Designing a minibinder against arsenate reductase

The target is arsenate reductase from Bifidobacterium: MNDIETPIATIDPAQQNGKPLFVCYSRCSNCAKARAWLNEHNIDFTERDIKDDNPTTAELDRWHKKSGLPLKRFFNTSGQLYRNLGLKDKLTSMNEHEQLEILSTDGMLVKRPIVVNANTILVGFSPEAWSSALARTEDRIE

The starting binder is: SRYRRRFFRFREVFLEMNPEKREEYEEVVEDLDFESEEDLYDLFEFAQEVMSREEYREFYRRLYA

The predicted pose of the binder on its target:
Amino acid sequence: MNDIETPIATIDPAQQNGKPLFVCYSRCSNCAKARAWLNEHNIDFTERDIKDDNPTTAELDRWHKKSGLPLKRFFNTSGQLYRNLGLKDKLTSMNEHEQLEILSTDGMLVKRPIVVNANTILVGFSPEAWSSALARTEDRIE
Amino acid sequence: SRYRRRFFRFREVFLEMNPEKREEYEEVVEDLDFESEEDLYDLFEFAQEVMSREEYREFYRRLYA
């Protein structure tokens, strides 16, 4: 069967059991807020530590393309490692592959939390954006 | 807008306590959206990274005094 004319959502290989994947860091305040939000909204998910099990180049490439966001949105620009590497001044001279490669070298360079889902990649916690993307369909009918 | 006053207060107290960190602060806020609470949380994380625990406790006290 060929679905070229009617694209369907695709479960990302990083997702387990078809559940949303929550990529986070245990000492991150926004990640703690996001986890509480997911639990309050009864969203079942699997959790992945961005530092100990950092995203690979291939994962980041897929998530970036699915997100439709600029690749810069995947950088933890407020983070100490980003500042120490001088990436503010270097990114404009790096192509997309180079940026994906450096993101994959250390999870502390990657913006968190990230939600990986069939239809949606969310980067950074925003209750408004997460509600629009993850709220139950019946809650959004009106 | 509804977070703008909190961003201004944060900046005022942070730079009063850490005038030597102005350049680093300005780099961090360059990419922030001052209309978002998540960016305010990123600023608090930054403050915790660059201050000792005792300094951060005093900063937080002044912020909400």
């Amino acid at each position: 069967m060929n679905d070229i004319e009617t694209p369907i959502a695709t479960i990302d290989p990083a997702q387990q059991n078809g559940k949303p994947l929550f990529v986070c860091y245990s000492r991150c305040s926004n990640c703690a807020k996001a986890r509480a939000w997911l639990n309050e909204h009864n969203i079942d998910f699997t959790e992945r530590d961005i530092k100990d099990d950092n995203p690979t180049t291939a994962e980041l490439d897929r998530w970036h393309k699915k997100s439709g966001l600029p690749l810069k949105r995947f950088f933890n620009t407020s983070g100490q490692l980003y500042r120490n590497l001088g990436l503010k001044d270097k990114l404009t001279s790096m192509n997309e592959h180079e940026q994906l490669e450096i993101l994959s070298t250390d999870g502390m360079l990657v913006k968190r939390p990230i939600v990986v889902n069939a239809n949606t990649i969310l980067v950074g916690f925003s209750p408004e954006a997460w509600s629009s993307a993850l709220a139950r369909t019946e809650d959004r009918i009106e | 807008s509804r977070y703008r006053r909190r961003f201004f207060r944060f900046r005022e107290v942070f730079l009063e306590m850490n005038p030597e960190k102005r350049e680093e602060y300005e780099e961090v806020v360059e990419d922030l959206d001052f209309e978002s609470e998540e960016d305010l949380y990123d600023l608090f994380e930054f403050a915790q990274e660059v201050m000792s625990r005792e300094e951060y406790r005093e900063f937080y006290r002044r912020l909400y005094a």

All structures and binding effects described here are computational predictions, with no experimental measurements behind them.

The first mutant, Asp31Glu + Glu35Ser + Glu45Asn, is predicted to strengthen binding and becomes the incumbent, the best design so far, on which later substitutions are made. In binder helix 3, position 45 trades a salt bridge with target Arg112 for hydrogen bonds to target Asn76, Ser78 and Arg112, plausibly because an amide can both donate and accept. In helix 2, the longer Glu31 keeps the salt bridge to target Lys72 and leaves Thr77 to hydrogen-bond with Tyr82 and rest against Lys88. Loop position 35 has no steady contact either way. Elsewhere, binder Glu38 and Tyr41 gain contacts, while Asp42 loses a hydrogen bond to target Asn30. No single substitution can take the credit.

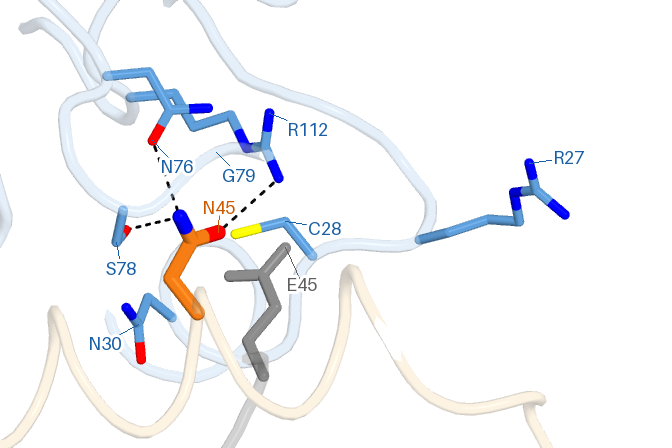
Glu45Asn is shown with the old side chain in gray, the new one in orange, and target residues including Asn76, Ser78 and Arg112 in blue. Each close-up shows one of several predicted models, with close polar atoms joined by dashes; the description keeps to bonds found in a majority of the models.

Glu23Gly leaves predicted binding essentially unchanged, so the incumbent stays. Neither residue at this helix 2 position makes lasting contact with the target, which probably explains the indifference.

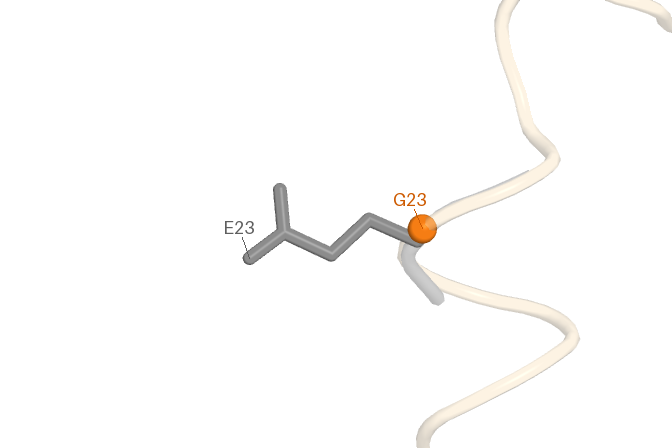
Glu23Gly is shown with no target residue close enough to draw.

Glu27Phe is predicted to weaken binding. The helix 2 glutamate only grazes target Arg83 and Lys88, and the mutant cannot be placed reliably on the target. Losing a negative charge near these basic residues may matter, though such faint contacts do not settle the cause.

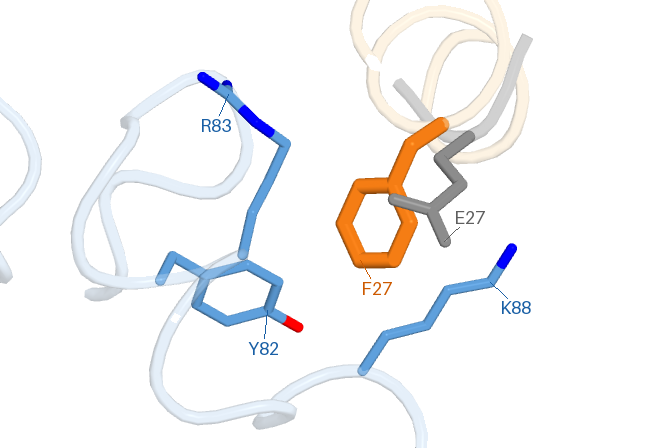
Glu27Phe is shown beside target Tyr82, Arg83 and Lys88.

With Asn45Gly, the prediction is weaker binding. Removing the side chain erases its hydrogen bonds to target Asn76, Ser78 and Arg112. Binder Glu49 also loses its hydrogen bond to target Asn76, and binder Tyr56 its bond to target Ser29, suggesting that the asparagine helps seat the surrounding interface.

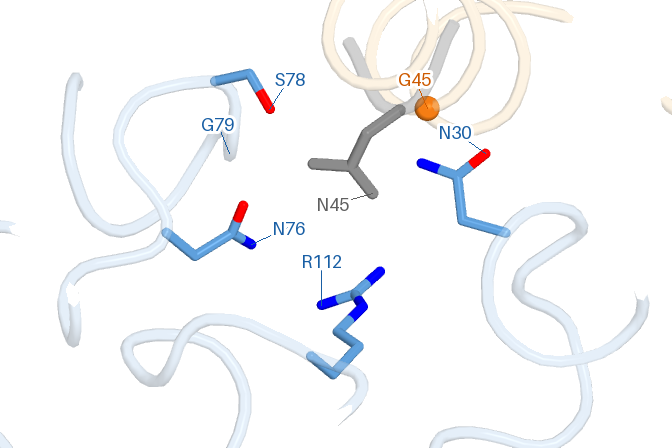
Asn45Gly is shown with target Asn76, Ser78 and Arg112.

Glu37Asp is predicted to weaken binding sharply. The helix 3 glutamate merely brushes target Pro127, yet shortening it by a methylene leaves no dependable model of the complex. Aspartate is generally less favorable within helices, but the contacts do not explain so large an effect.

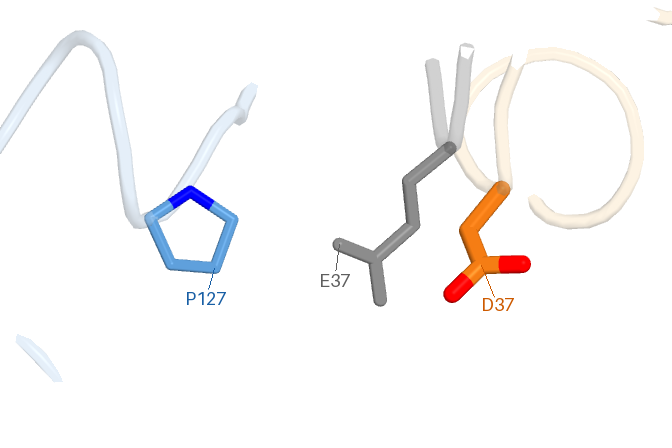
Glu37Asp is shown next to target Pro127.

For Glu31Arg, predicted binding is far weaker. The glutamate pairs with target Lys72, hydrogen-bonds to Tyr82 and lies against Lys88, whereas the mutant has no convincing bound arrangement. A positive side chain near these lysines probably replaces attraction with repulsion.

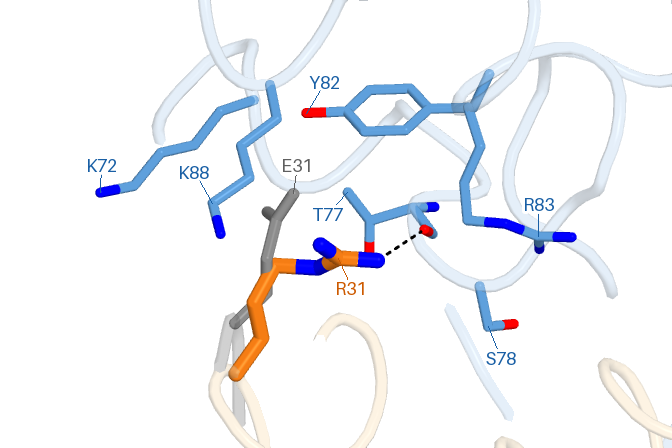
Glu31Arg is shown among target Lys72, Tyr82, Arg83 and Lys88.

Asn45Trp is predicted to weaken binding greatly. No trustworthy complex emerges, so the explanation rests on the old contacts: a bulky indole is unlikely to fit where the small amide bonds to target Asn76, Ser78 and Arg112.

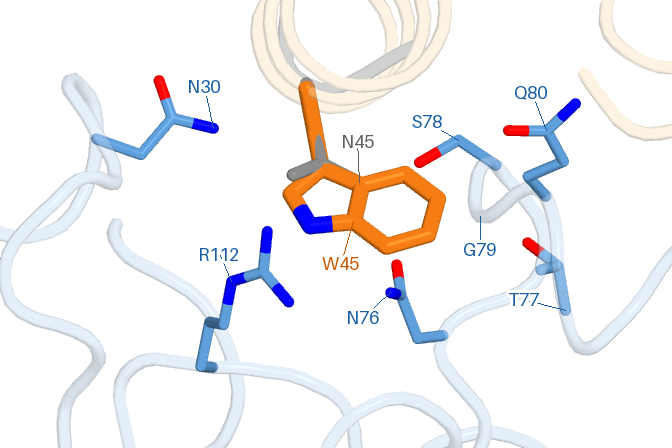
Asn45Trp is laid onto the earlier design's pose near target Asn76, Ser78, Gly79 and Arg112.

Asn45Leu also weakens predicted binding by a wide margin, and the binder's placement becomes uncertain. Leucine is much nearer to asparagine in size, but its side chain cannot form hydrogen bonds. Filling this polar site with hydrocarbon appears to be no substitute for satisfying its donors and acceptors.

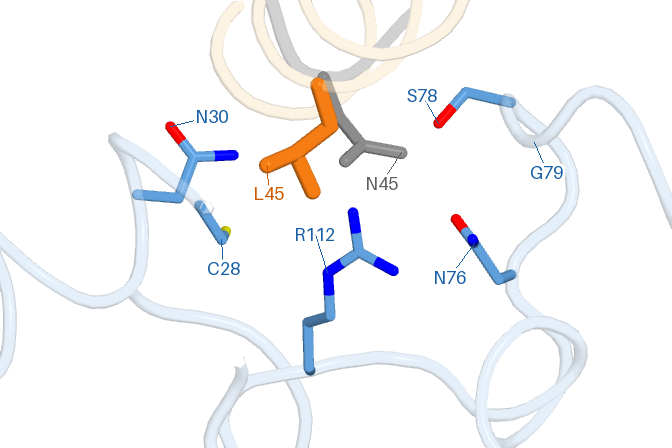
Asn45Leu is laid onto the earlier design's pose beside target Asn76, Ser78 and Arg112.

Glu31Tyr + Tyr41Gln + Asp42His + Glu49Gln is predicted to weaken binding severely. It removes the acids at binder positions 31, 42 and 49, which pair with target Lys72, Lys111 and Arg112 respectively, along with the ring that lies against target Asn30, Phe125 and Pro127. The new contacts cannot be assigned with confidence. Lost charge pairing is a likely contributor, although the effects cannot be separated.

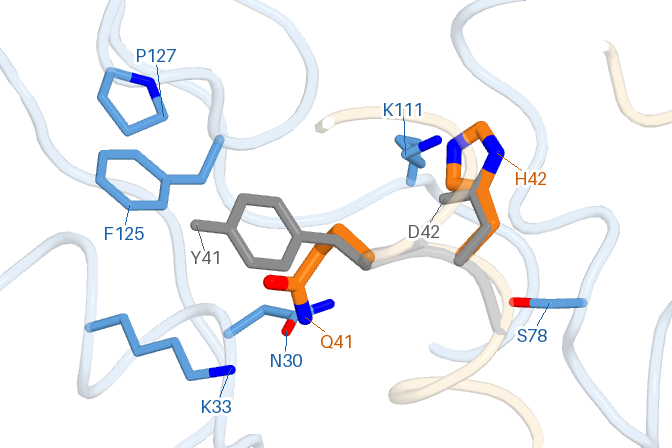
Tyr41Gln + Asp42His is laid onto the earlier design's pose with target Asn30, Lys111, Phe125 and Pro127.

Much weaker binding is likewise predicted for Glu27Gln + Tyr41Trp + Asp42Gln + Gln48Tyr, which has no reliable bound position. The mutant neutralizes the partner of target Lys111, enlarges the ring beside target Phe125, and puts another ring where binder Gln48 hydrogen-bonds to target Arg27 and Ser29. Crowding and lost charge could both contribute.

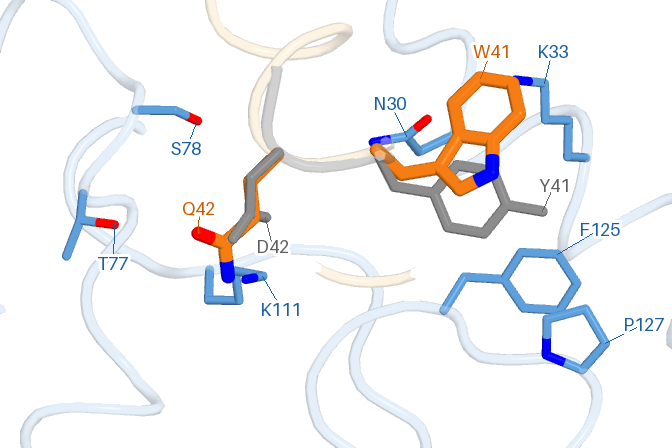
Tyr41Trp + Asp42Gln is laid onto the earlier design's pose near target Asn30, Ser78, Lys111 and Phe125.

Gln48Glu is predicted to strengthen binding greatly and is carried into the new incumbent. This helix 3 residue still sits against target Cys28 and hydrogen-bonds to the side chain and backbone of Ser29, and it now packs against that serine too. Its bond to the target Arg27 backbone disappears, as does the bond from binder Tyr56 to target Ser29. The contacts alone do not account for the size of the gain. One reasonable inference is that a carboxylate, with nearly the shape of the amide, is a better hydrogen-bond acceptor here.

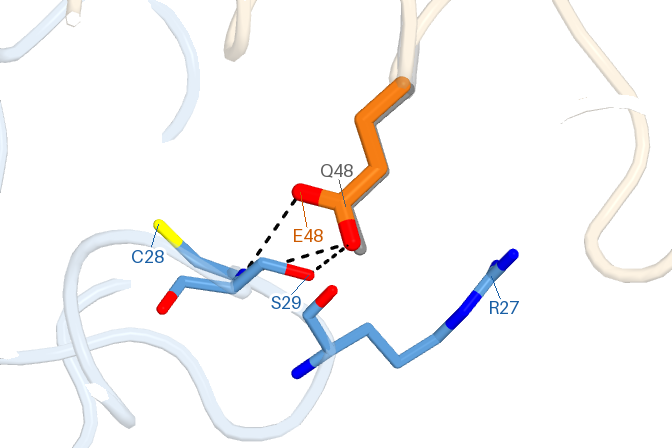
Gln48Glu is shown with target Arg27, Cys28 and Ser29.

Glu37Phe + Asp42Ser + Asn45Thr + Phe46Val is predicted to weaken binding drastically. These helix 3 changes remove the acid facing target Lys111, the amide bonded to target Asn76, Ser78 and Arg112, and the ring against target Arg83, while adding a ring near target Pro127. The modelled complex is too uncertain to show what replaces those contacts, and no substitution can be singled out.

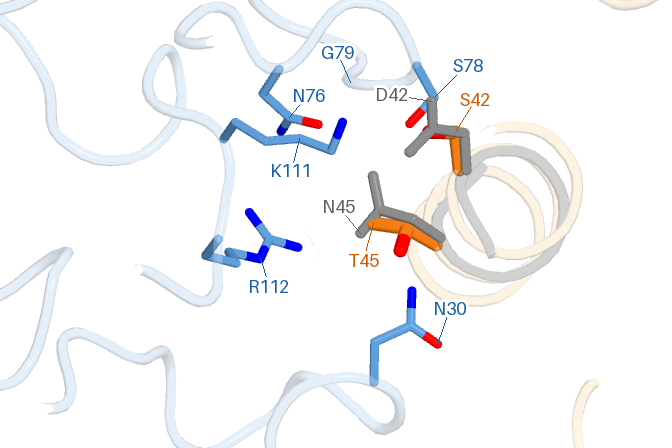
Asn45Thr + Asp42Ser is laid onto the earlier design's pose with target Asn76, Ser78, Lys111 and Arg112.

Asn45Ser weakens predicted binding. Serine is polar but seems too short to reproduce the asparagine's hydrogen bonds, and it only skims target Asn30 and Ser78. Binder Asp42 loses its backbone hydrogen bond to target Ser78, and binder Glu49 loses its links to target Asn76 and Arg112 while settling against Gln80. As with glycine, the disturbance spreads beyond the substituted residue.

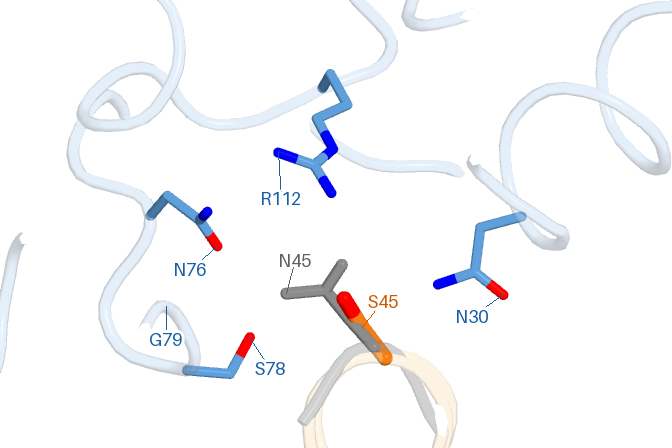
Asn45Ser is shown near target Asn30, Asn76, Ser78 and Arg112.

Glu23Gly + Phe34Gly + Glu37Ser + Leu63Val is predicted to strengthen binding, and all four substitutions pass into the incumbent. Beforehand, binder Glu37 rests on target Pro127 and bonds to the backbone of Glu128, close to that residue's negative charge. Ser37 hydrogen-bonds to target Glu128 without the repulsion. Binder positions 23, 34 (in a loop) and 63 (in helix 4) have no steady target contact before or after. Charge relief is therefore plausible, but Glu37Ser is not tested alone.

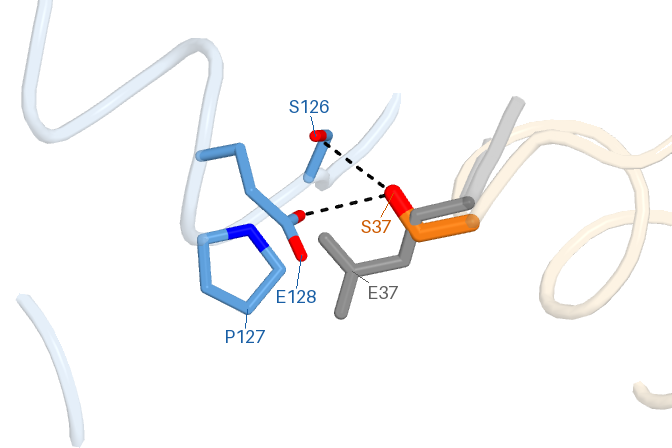
Glu37Ser is shown beside target Ser126, Pro127 and Glu128.

For Asn45Ser + Phe46Asp + Glu49Thr + Tyr60Phe, binding is predicted to weaken substantially, and no credible placement is found. Besides repeating the unfavorable serine, the mutant removes the ring against target Arg83 and the acid paired with target Arg112. It also strips the hydroxyl from the helix 4 tyrosine beside target Lys33. The individual costs remain unresolved.

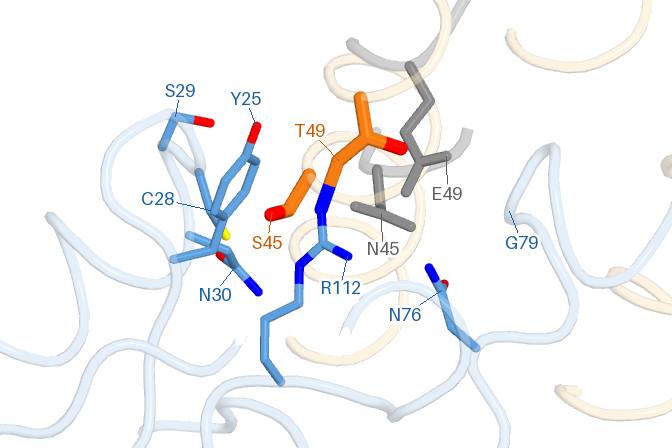
Glu49Thr + Asn45Ser is shown with target Asn30, Asn76, Gly79 and Arg112.

Tyr3Asn + Glu31Asp + Glu38His + Glu49Asp is predicted to weaken binding greatly. Position 3, in binder helix 1, loses its hydrogen bond to target Glu128. Binder Asp31 pairs with target Lys88 but gives up Lys72 and Tyr82, while binder Asp49 stays by target Gly79 and Gln80 but loses Asn76 and Arg112. Binder His38 touches target Ser126 as the glutamate does. In addition, binder Val28 leaves target Arg83, and binder Arg53 approaches the like-charged target Arg27. The shortened acids suggest that reach matters as well as charge, though neither change is isolated.

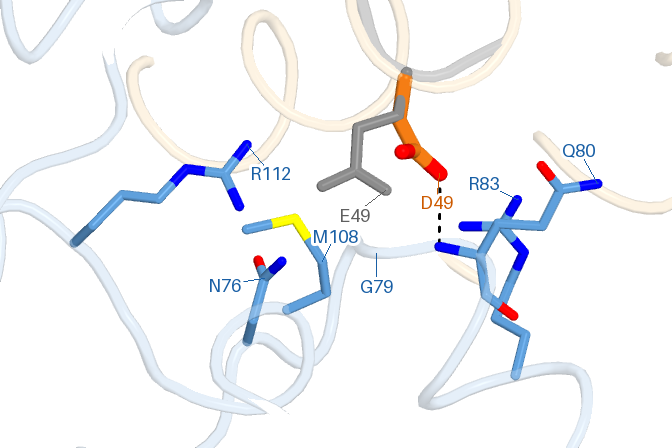
Glu49Asp is shown among target Asn76, Gly79, Gln80 and Arg112.

Weaker binding is predicted for Glu27Phe + Asp33Glu + Phe44Met. Binder Phe27 lies against target Tyr82, Arg83 and Lys88, where the glutamate makes only glancing contact. Binder Glu33, in a loop, and Met44, in helix 3, newly graze target Arg73 and Asn30 respectively. These added contacts do not explain the decline, but its direction agrees with Glu27Phe alone: extra packing need not compensate for a lost charge.

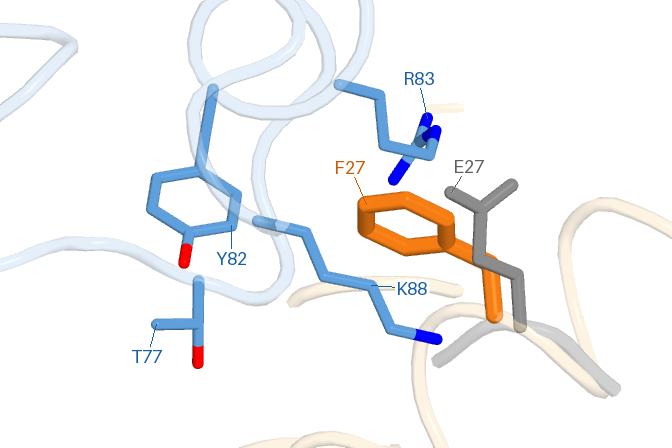
Glu27Phe is shown with target Thr77, Tyr82, Arg83 and Lys88.

Tyr3Phe + Val28Pro + Glu31Ala is predicted to weaken binding severely and yields no well-defined complex. It deletes the hydroxyl available to target Glu128 and the carboxylate that engages target Lys72 and Tyr82. Proline may also distort binder helix 2 where the valine meets target Ser78 and Arg83. Any of these could contribute.

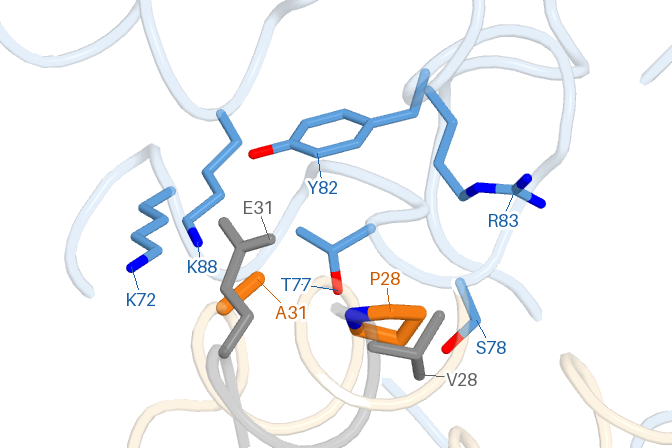
Glu31Ala + Val28Pro is shown near target Lys72, Ser78, Tyr82 and Arg83.

The best design overall carries Glu23Gly + Asp31Glu + Phe34Gly + Glu35Ser + Glu37Ser + Glu45Asn + Gln48Glu + Leu63Val. It is predicted to bind far more strongly than the starting binder, with a confidently modelled interface.

Its sequence is: SRYRRRFFRFREVFLEMNPEKRGEYEEVVEELDGSSSEDLYDLFNFAEEVMSREEYREFYRRVYA

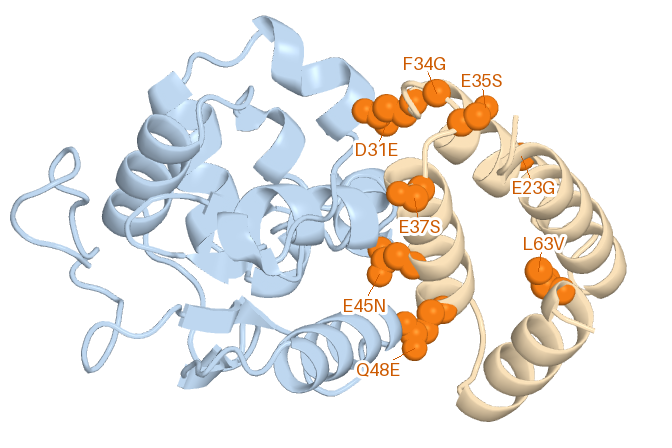
The whole final complex is shown with the target in pale blue, the binder in pale orange, and side chains that differ from the start as orange spheres.

Against this target, the predictions favor a polar, acidic face centered on binder helix 3. The clearest preferences are glutamate over glutamine at position 48, beside target Cys28 and Ser29, and asparagine at 45, hydrogen-bonded to target Asn76, Ser78 and Arg112. Around them, binder Glu31, Asp42 and Glu49 pair with target Lys72, Lys111 and Arg112 respectively, although positions 42 and 49 are varied only in combinations. Binder Glu24 and Glu30, never varied, add salt bridges to target Arg83 and Lys88.

The favored design also keeps binder Tyr41 against target Asn30, Phe125 and Pro127, the nonpolar binder Val28 and Phe46 against target Arg83, and binder Tyr60 against target Lys33. Near the acidic target Glu128, it offers neutral hydroxyls from binder Tyr3 and Ser37. Support for these choices comes from combined substitutions and is less direct.

The predictions argue against smaller or hydrophobic residues at binder position 45, a positive charge at 31, phenylalanine at 27 and aspartate at 37. More tentatively, they disfavor shortening the glutamates at 31 and 49. What they favor throughout is a side chain whose length, charge and hydrogen-bonding groups all suit its particular patch of the target.